# Editing a minibinder against a Nonomuraea Ig-like domain-containing protein

The target is an Ig-like domain-containing protein from Nonomuraea, or possibly one domain of it: MKSMRAALVVGAMGAVAMMGAPASASVTAFASASTPAASVTTSAAEALVATCSKGSYRLKVIVTYINTTFGHRFSRVHWTASGGPTTVKVSLVQDRGGLPDAEFLATVITGNSGSRAISATRPMAHRVFVKLAGRNGVTSCVGQSGVV

The starting design is a helical minibinder of 75 residues: NNDDDGGGDEARDRRILRRMARAYMRARSKRAKKRALRRIIRELLNDGNQPVEDDIVDSYYRMIKRYVRRLRRQQ

Folding the sequences together gives this model.
Amino acid sequence: MKSMRAALVVGAMGAVAMMGAPASASVTAFASASTPAASVTTSAAEALVATCSKGSYRLKVIVTYINTTFGHRFSRVHWTASGGPTTVKVSLVQDRGGLPDAEFLATVITGNSGSRAISATRPMAHRVFVKLAGRNGVTSCVGQSGVV
Amino acid sequence: NNDDDGGGDEARDRRILRRMARAYMRARSKRAKKRALRRIIRELLNDGNQPVEDDIVDSYYRMIKRYVRRLRRQQ
């Protein structure tokens, strides 16, 4: 028993407990008075994770969101960086398939670590990912998350 | 749980969903439905002065159309 995929594929519940292990996501379910189909719209926390590194410069960004009736609601950016003081542009981007990507939120963060509230909602049908562009002095790196 | 501050947001979302459904059902043409929805979507997105793009309106139009059809089938 070595598979971690079952814990990652349970998207409907969004069980994000501590982000400590893939299977330890916290499950937060809102009671819904809507139709049975809408009752599967649990609001467990989800995350988009992007990393990049170059030399000793390492950057990790976590953007948290929940899935609601109206789509992905993004609520917070967490970051950690090592290898020196950092400035990072964090972008939430829609992948439009054969069209150019569309950035719908950008924020610039500084420091070795922190957390910042954000607010953006995008329809569930939109494919969304996080892009990073980080810099500490002359060293830079770029990265992106998976798409949801 | 108390760690989740989404309780007030869920009630607000239900109010907006009902408002969208009513606007959809009240308007007589597809164009009028999208126009009415655009006003509500602007409030939902809370983006200030940014215009609501047509592909966003189209996405929510499809969602509400599906939602209203489901409600009608369940009756």

The site includes target loop residues T69, F70, P123 and H126 and strand residues R73 and T121. All three binder helices meet at the aromatic ring of target F70: D13, I16, L17 and M20 from the first, L44 from the second, and Y60 and M63 from the third. On one flank, binder D9 and D13 form salt bridges with target R73. On the other, binder L45 rests against target T121, and binder S59 and Y60 against target P123.

Every structure and every effect on binding described here comes from computation, not from experiment. Each trial edits the best binder so far, called the parent.

## Trial 1

Changing R to M at position 12 and D to G at position 13 is predicted to compromise affinity for the target. Binder R12 sits near the like charge of target R73, whereas binder D13 pairs with that charge and touches target F70. The variant has no reliable pose. Losing the salt bridge and putting flexible glycine in a helix may outweigh any relief from repulsion, but the edits are not separated. Neither is kept.

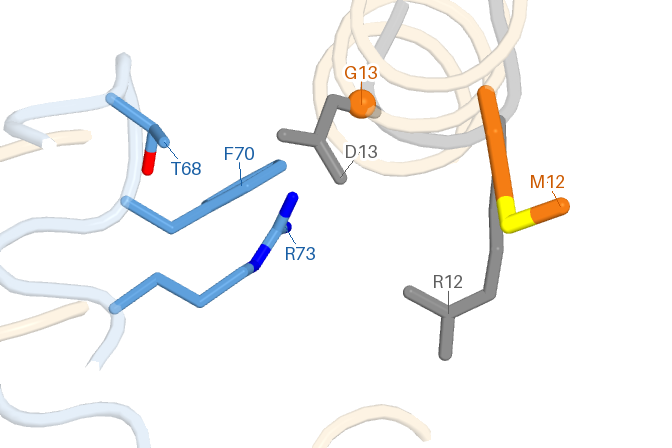
R to M at position 12 and D to G at position 13, with old side chains in gray, new ones in orange, and target T68, F70 and R73 in blue. The close-ups each come from a single predicted structure, whose polar contacts are dashed; only those that persist from model to model count as bonds in the text.

## Trial 2

With S to A at position 59, predicted binding strength seems lower than the parent's. In the third helix, this serine lies against target P123 and hydrogen-bonds to target H126. Alanine lacks the hydroxyl for that bond, a plausible cause, although the variant cannot be placed with confidence. Serine stays.

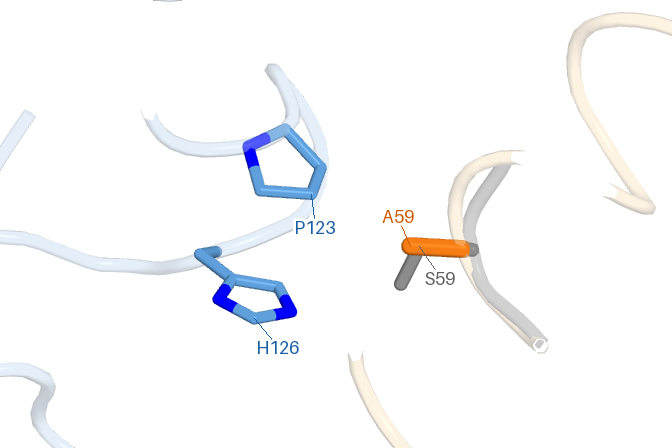
S to A at position 59, with target P123 and H126.

## Trial 3

For D to Q at position 55, the prediction is essentially unchanged binding. The aspartate, in the third helix, only grazes target Q94 and H126. The longer, neutral glutamine settles against H126 as the pose shifts, but this added contact brings no evident benefit, and the parent is retained.

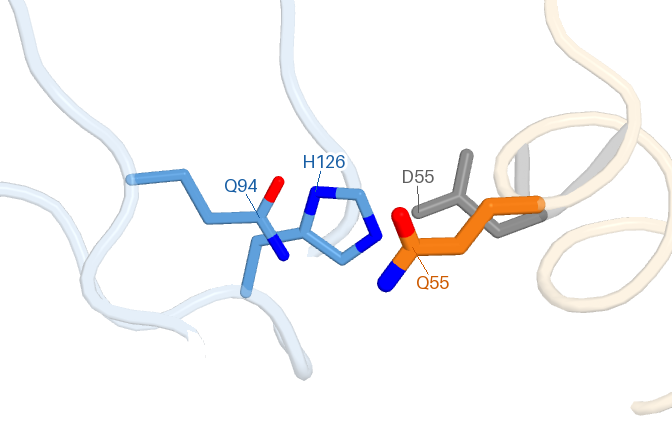
D to Q at position 55, with target Q94 and H126.

## Trial 4

The edit E to D at position 10 is expected to weaken affinity. This first-helix glutamate has no lasting contact with the target, and the variant's placement is uncertain, so contacts do not explain the result. Aspartate's lower preference for helices may matter. The edit is dropped.

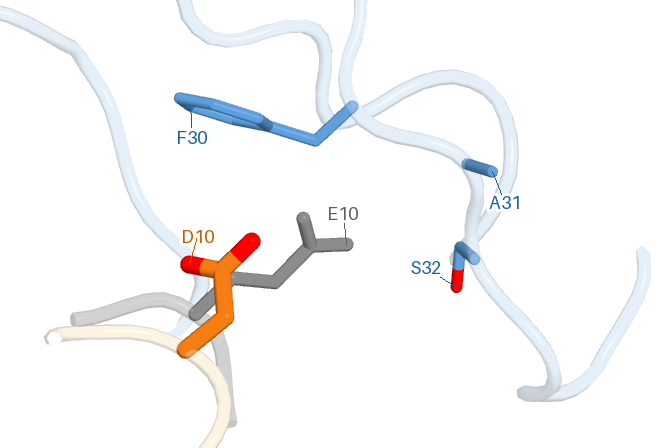
E to D at position 10, with target F30, A31 and S32.

## Trial 5

With L to M at position 44, modelled binding appears stronger than the parent's. Both side chains reach from the second helix to target F70. The pose shifts, and binder L17 loses its contact with target T69. Flexible, unbranched methionine may let the helices settle differently around the ring, though no new contact clearly accounts for the gain. This variant becomes the parent.

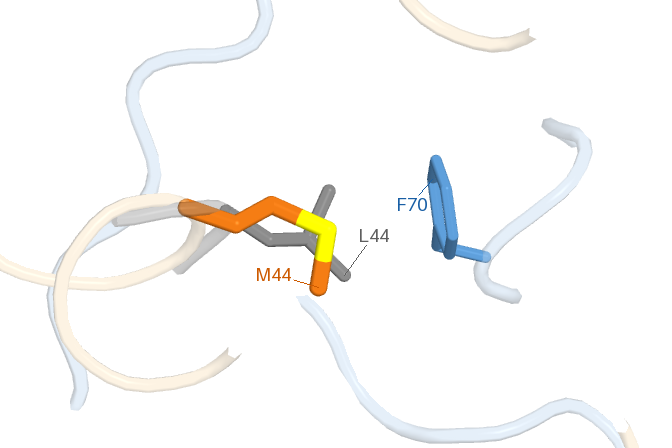
L to M at position 44, with target F70.

## Trial 6

For D to T at position 13, the computed outcome is weaker binding. In the current parent, the aspartate lies against target T69 and F70. Threonine removes the charge and branches close to the backbone, which may suit this helical position poorly. No dependable pose emerges, and aspartate stays.

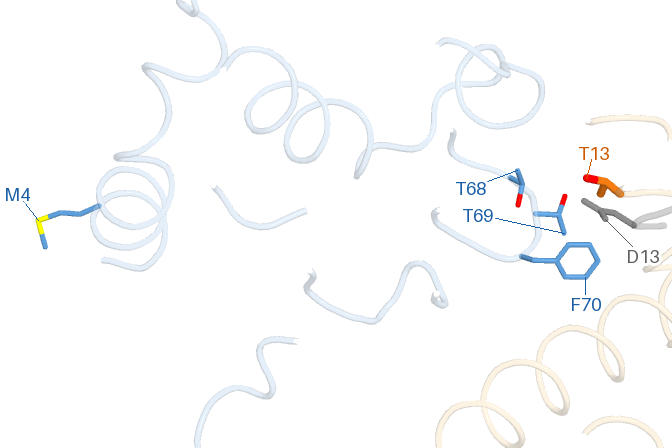
D to T at position 13, with target T68, T69 and F70.

## Trial 7

Together, L to M at position 45, D to R at position 47 and E to W at position 53 are predicted to reduce affinity sharply. Binder L45 rests on target T121, while binder loop residues D47 and E53 brush target R5 and R122, respectively. Replacing acids near arginines with a positive charge and a bulky ring could be unfavorable. Without a credible pose or separate tests, no single edit can be blamed. All are discarded.

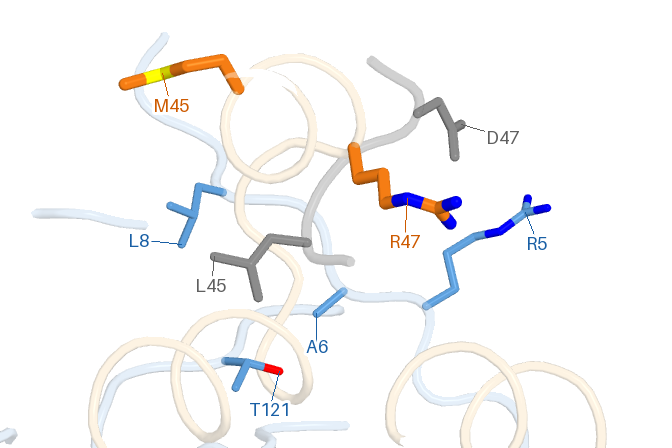
L to M at position 45 and D to R at position 47, with target R5, A6, L8 and T121.

## Trial 8

With D to N at position 9, L to R at position 45 and D to H at position 55, predicted binding strength falls far below the parent's. Of the three original residues, only binder L45 has a firm contact in this parent, against target T121. Arginine would put a charge into that packing, but the other edits may contribute, and the variant's pose is unresolved. The parent stands.

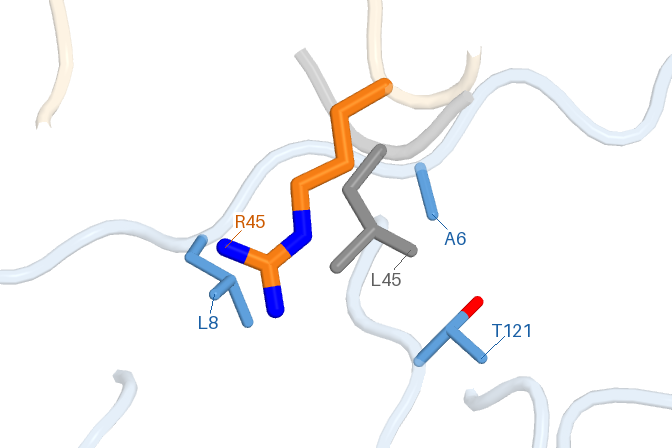
L to R at position 45, with target A6, L8 and T121.

## Trial 9

For D to W at position 13, the prediction is much weaker binding. A small acid lying against target T69 and F70 gives way to the largest aromatic side chain. The target loop may have no room for it, although there is no trustworthy pose to confirm a clash. The edit is rejected.

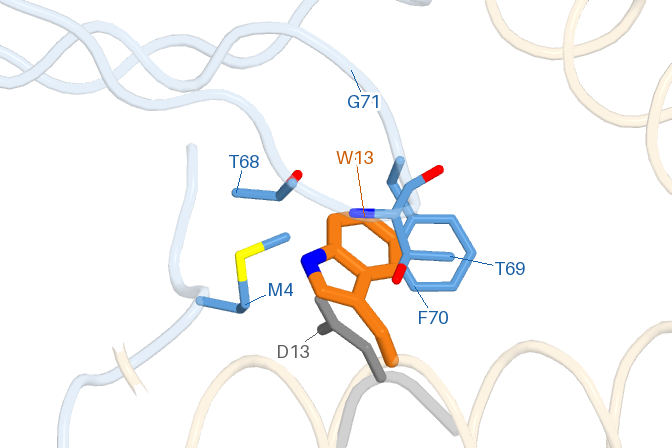
D to W at position 13, with target T68, T69, F70 and G71.

## Trial 10

The edit D to Y at position 55 is expected to compromise affinity severely. Aspartate only skims target Q94 and H126, yet the tyrosine variant cannot be positioned reliably. Since neutral glutamine is tolerated in trial 3, on an earlier parent, the ring's bulk is a likelier cause than the lost charge. Aspartate remains.

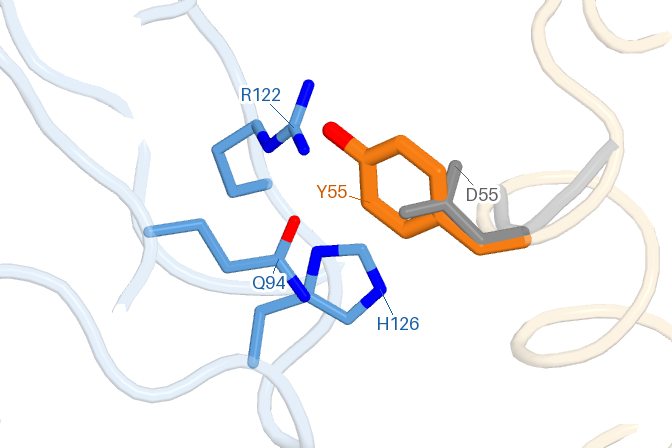
D to Y at position 55, with target Q94, R122 and H126.

## Trial 11

With R to K at position 12 and I to F at position 16, computed binding seems far weaker than the parent's. Binder R12 has no persistent contact here, and lysine preserves its charge. Binder I16 presses against target F70, where another ring could crowd the hydrophobic cluster. That remains a conjecture, since the edits come together and give no clear pose. Neither is carried forward.

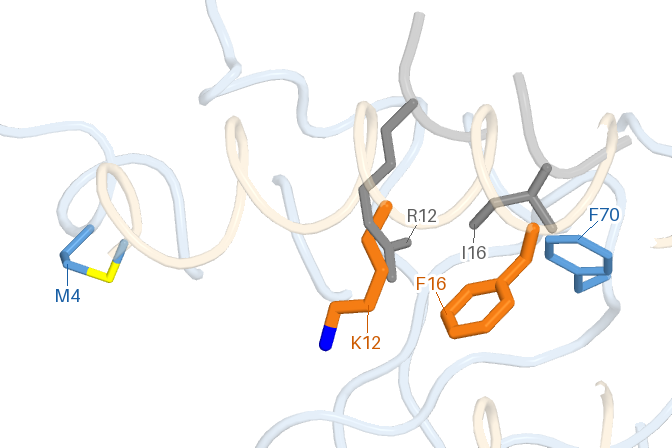
R to K at position 12 and I to F at position 16, with target M4 and F70.

## Trial 12

For D to Y at position 13, the modelled outcome is a large loss of binding. Again no reliable arrangement replaces the aspartate's fit against target T69 and F70. Threonine does poorly here and both aromatics do far worse than aspartate, suggesting that its shape or polarity matters as well as its size. The parent is unchanged.

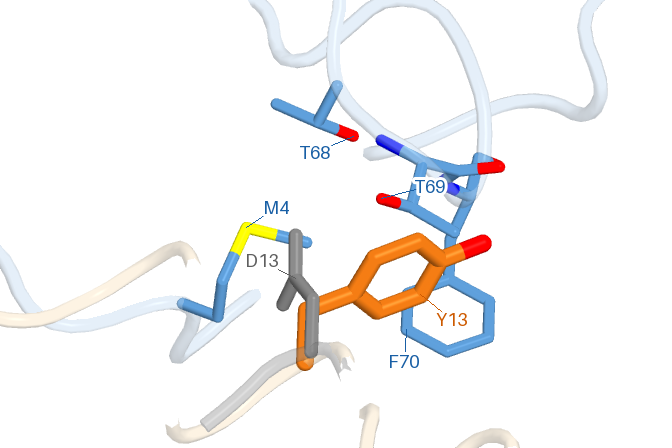
D to Y at position 13, with target T68, T69 and F70.

## Trial 13

The edit E to Q at position 53 is predicted to boost affinity. The loop glutamate makes only glancing contact with target R122, and glutamine, similar in size but neutral, has no steady partner. The pose shifts, however, and binder L17 regains its contact with target T69, so the benefit may be indirect. This variant becomes the parent.

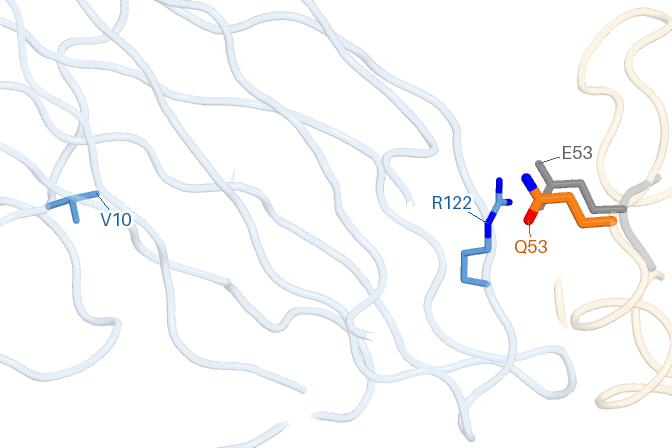
E to Q at position 53, with target V10 and R122.

## Trial 14

With D to E at position 9, Q to N at position 50 and S to I at position 59, predicted binding strength rises above the parent's. Binder D9 forms a salt bridge with target R73 in this parent; the longer glutamate keeps it and also reaches target I66. Isoleucine, like serine, touches target P123, but offers the proline ring more nonpolar surface. Loop position 50 has no stable contact before or after.

As the pose shifts, binder D13 gains a hydrogen bond to the backbone of target T69, and binder D55 gains one to target H126. The credit cannot be divided among the edits, and all three are carried forward.

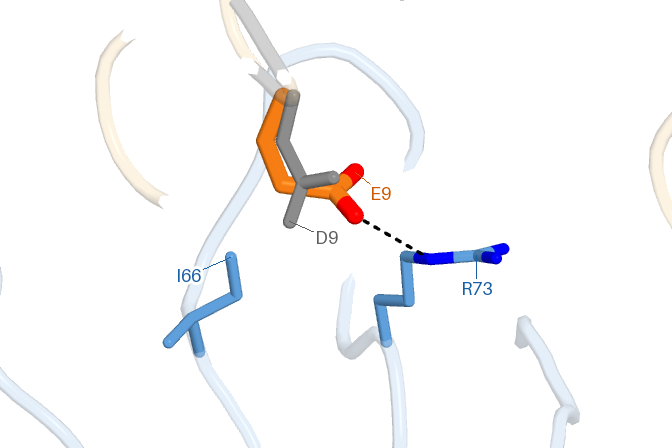
D to E at position 9, with target I66 and R73.

## Trial 15

For R to K at position 12, G to E at position 48 and Q to L at position 53, the prediction is greatly weakened binding. Lysine retains the positive charge that sits near target R73. In the binder loop, G48 has no regular partner, and Q53 lightly touches target Q94, A102 and H126. Losing glycine's flexibility or glutamine's polarity could disturb that loop, but the pose is too uncertain to tell. None is kept.

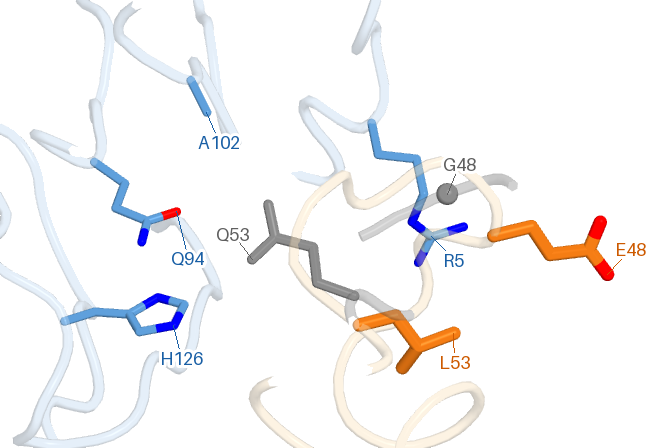
G to E at position 48 and Q to L at position 53, with target R5, Q94, A102 and H126.

## Trial 16

The edit Q to F at position 53 is expected to cut affinity substantially. Glutamine's light contacts with target Q94, A102 and H126 disappear, phenylalanine finds no steady partner, and the binder adopts a different pose. This isolated edit suggests that a large hydrophobic group is ill suited to the position. Glutamine stays.

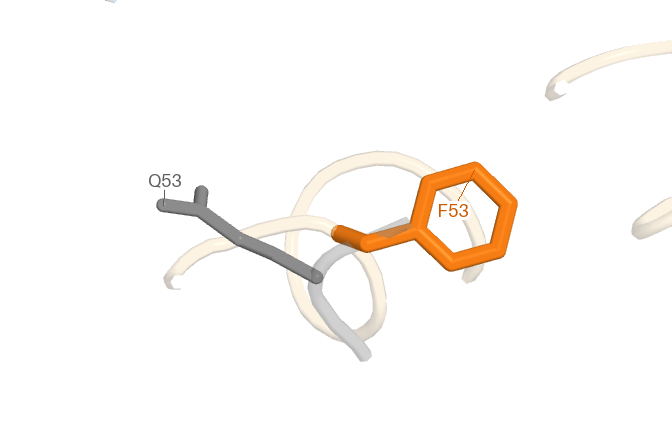
Q to F at position 53, with no target residue near enough to be drawn.

## Trial 17

With M to L at position 44 and Q to K at position 74, modelled binding seems stronger than the parent's. Leucine keeps methionine's contact with target F70 and adds both packing and a backbone hydrogen bond with target T121, while binder L45 stops packing there. Position 74, near the binder's end, has no lasting contact in either form.

The contacts point to position 44, though the edits are not separated. The return to leucine undoes trial 5, suggesting that the preferred side chain depends on the surrounding design. Both edits enter the parent.

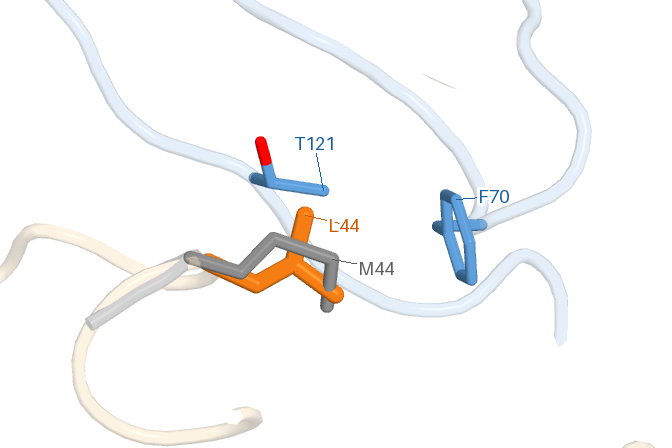
M to L at position 44, with target F70 and T121.

## Trial 18

For E to D at position 9, computed binding is about level with the parent's. The pose shifts, and the shorter acid keeps both the contact with target I66 and the salt bridge with target R73. Glutamate's extra length therefore seems unnecessary in this setting. The parent is retained.

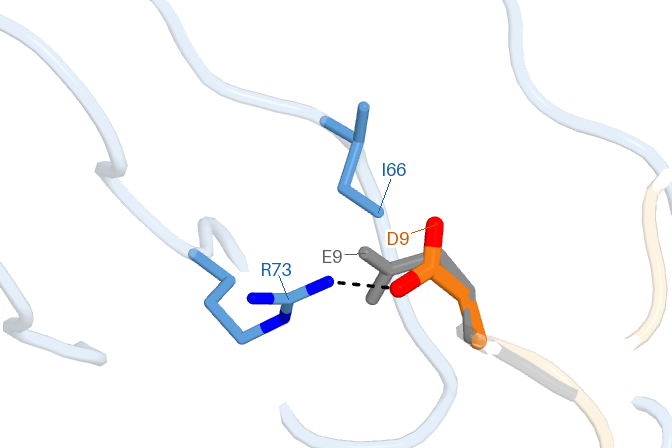
E to D at position 9, with target I66 and R73.

## The final design and what the target favors

The best design overall comes from trial 17: NNDDDGGGEEARDRRILRRMARAYMRARSKRAKKRALRRIIRELLNDGNNPVQDDIVDIYYRMIKRYVRRLRRKQ

It is predicted to bind far better than the starting design, with a confidently modelled interface. It carries D to E at position 9, Q to N at position 50, E to Q at position 53, S to I at position 59 and Q to K at position 74.

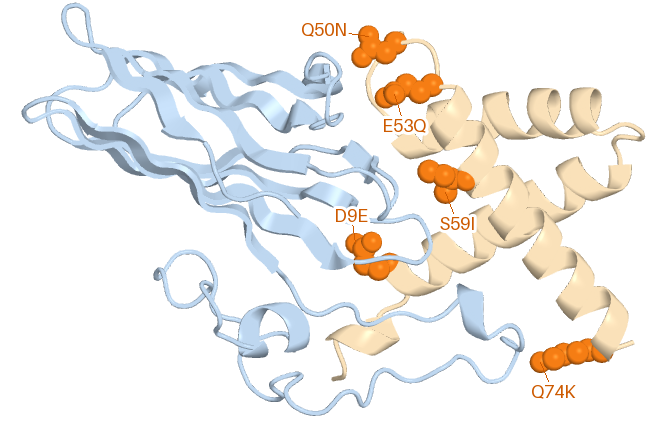
The whole final complex, with the target in pale blue, the binder in pale orange and side chains that differ from the start as orange spheres.

The predictions favor a hydrophobic cradle for target F70, built from binder I16, L17, M20, L44, Y60 and M63, with Y60 also hydrogen-bonding to that residue's backbone. Position 44 takes leucine or methionine, depending on context. Nearby, binder I56, I59 and Y60 supply nonpolar surface for target P123. Several of these positions are never edited, so their roles rest on modelled contacts alone.

Around this center, the predictions favor polar partners. Either acid at binder position 9 pairs with target R73, and aspartate at position 13 hydrogen-bonds to target T69. In the final complex, binder N46, Q53 and D55 hydrogen-bond to target S119, Q94 and H126, respectively. Binder D47 forms a salt bridge with target R122, and the binder backbone at positions 44 and 45 hydrogen-bonds to target T121.

The clearest thing to avoid is a large aromatic side chain at binder position 13, 53 or 55, each of which sharply lowers predicted affinity on its own. Replacing binder I16 or L45 is also suspect, though tested only alongside other edits. Even a conservative change outside the contacts, such as shortening the helical glutamate at position 10, can weaken predicted binding.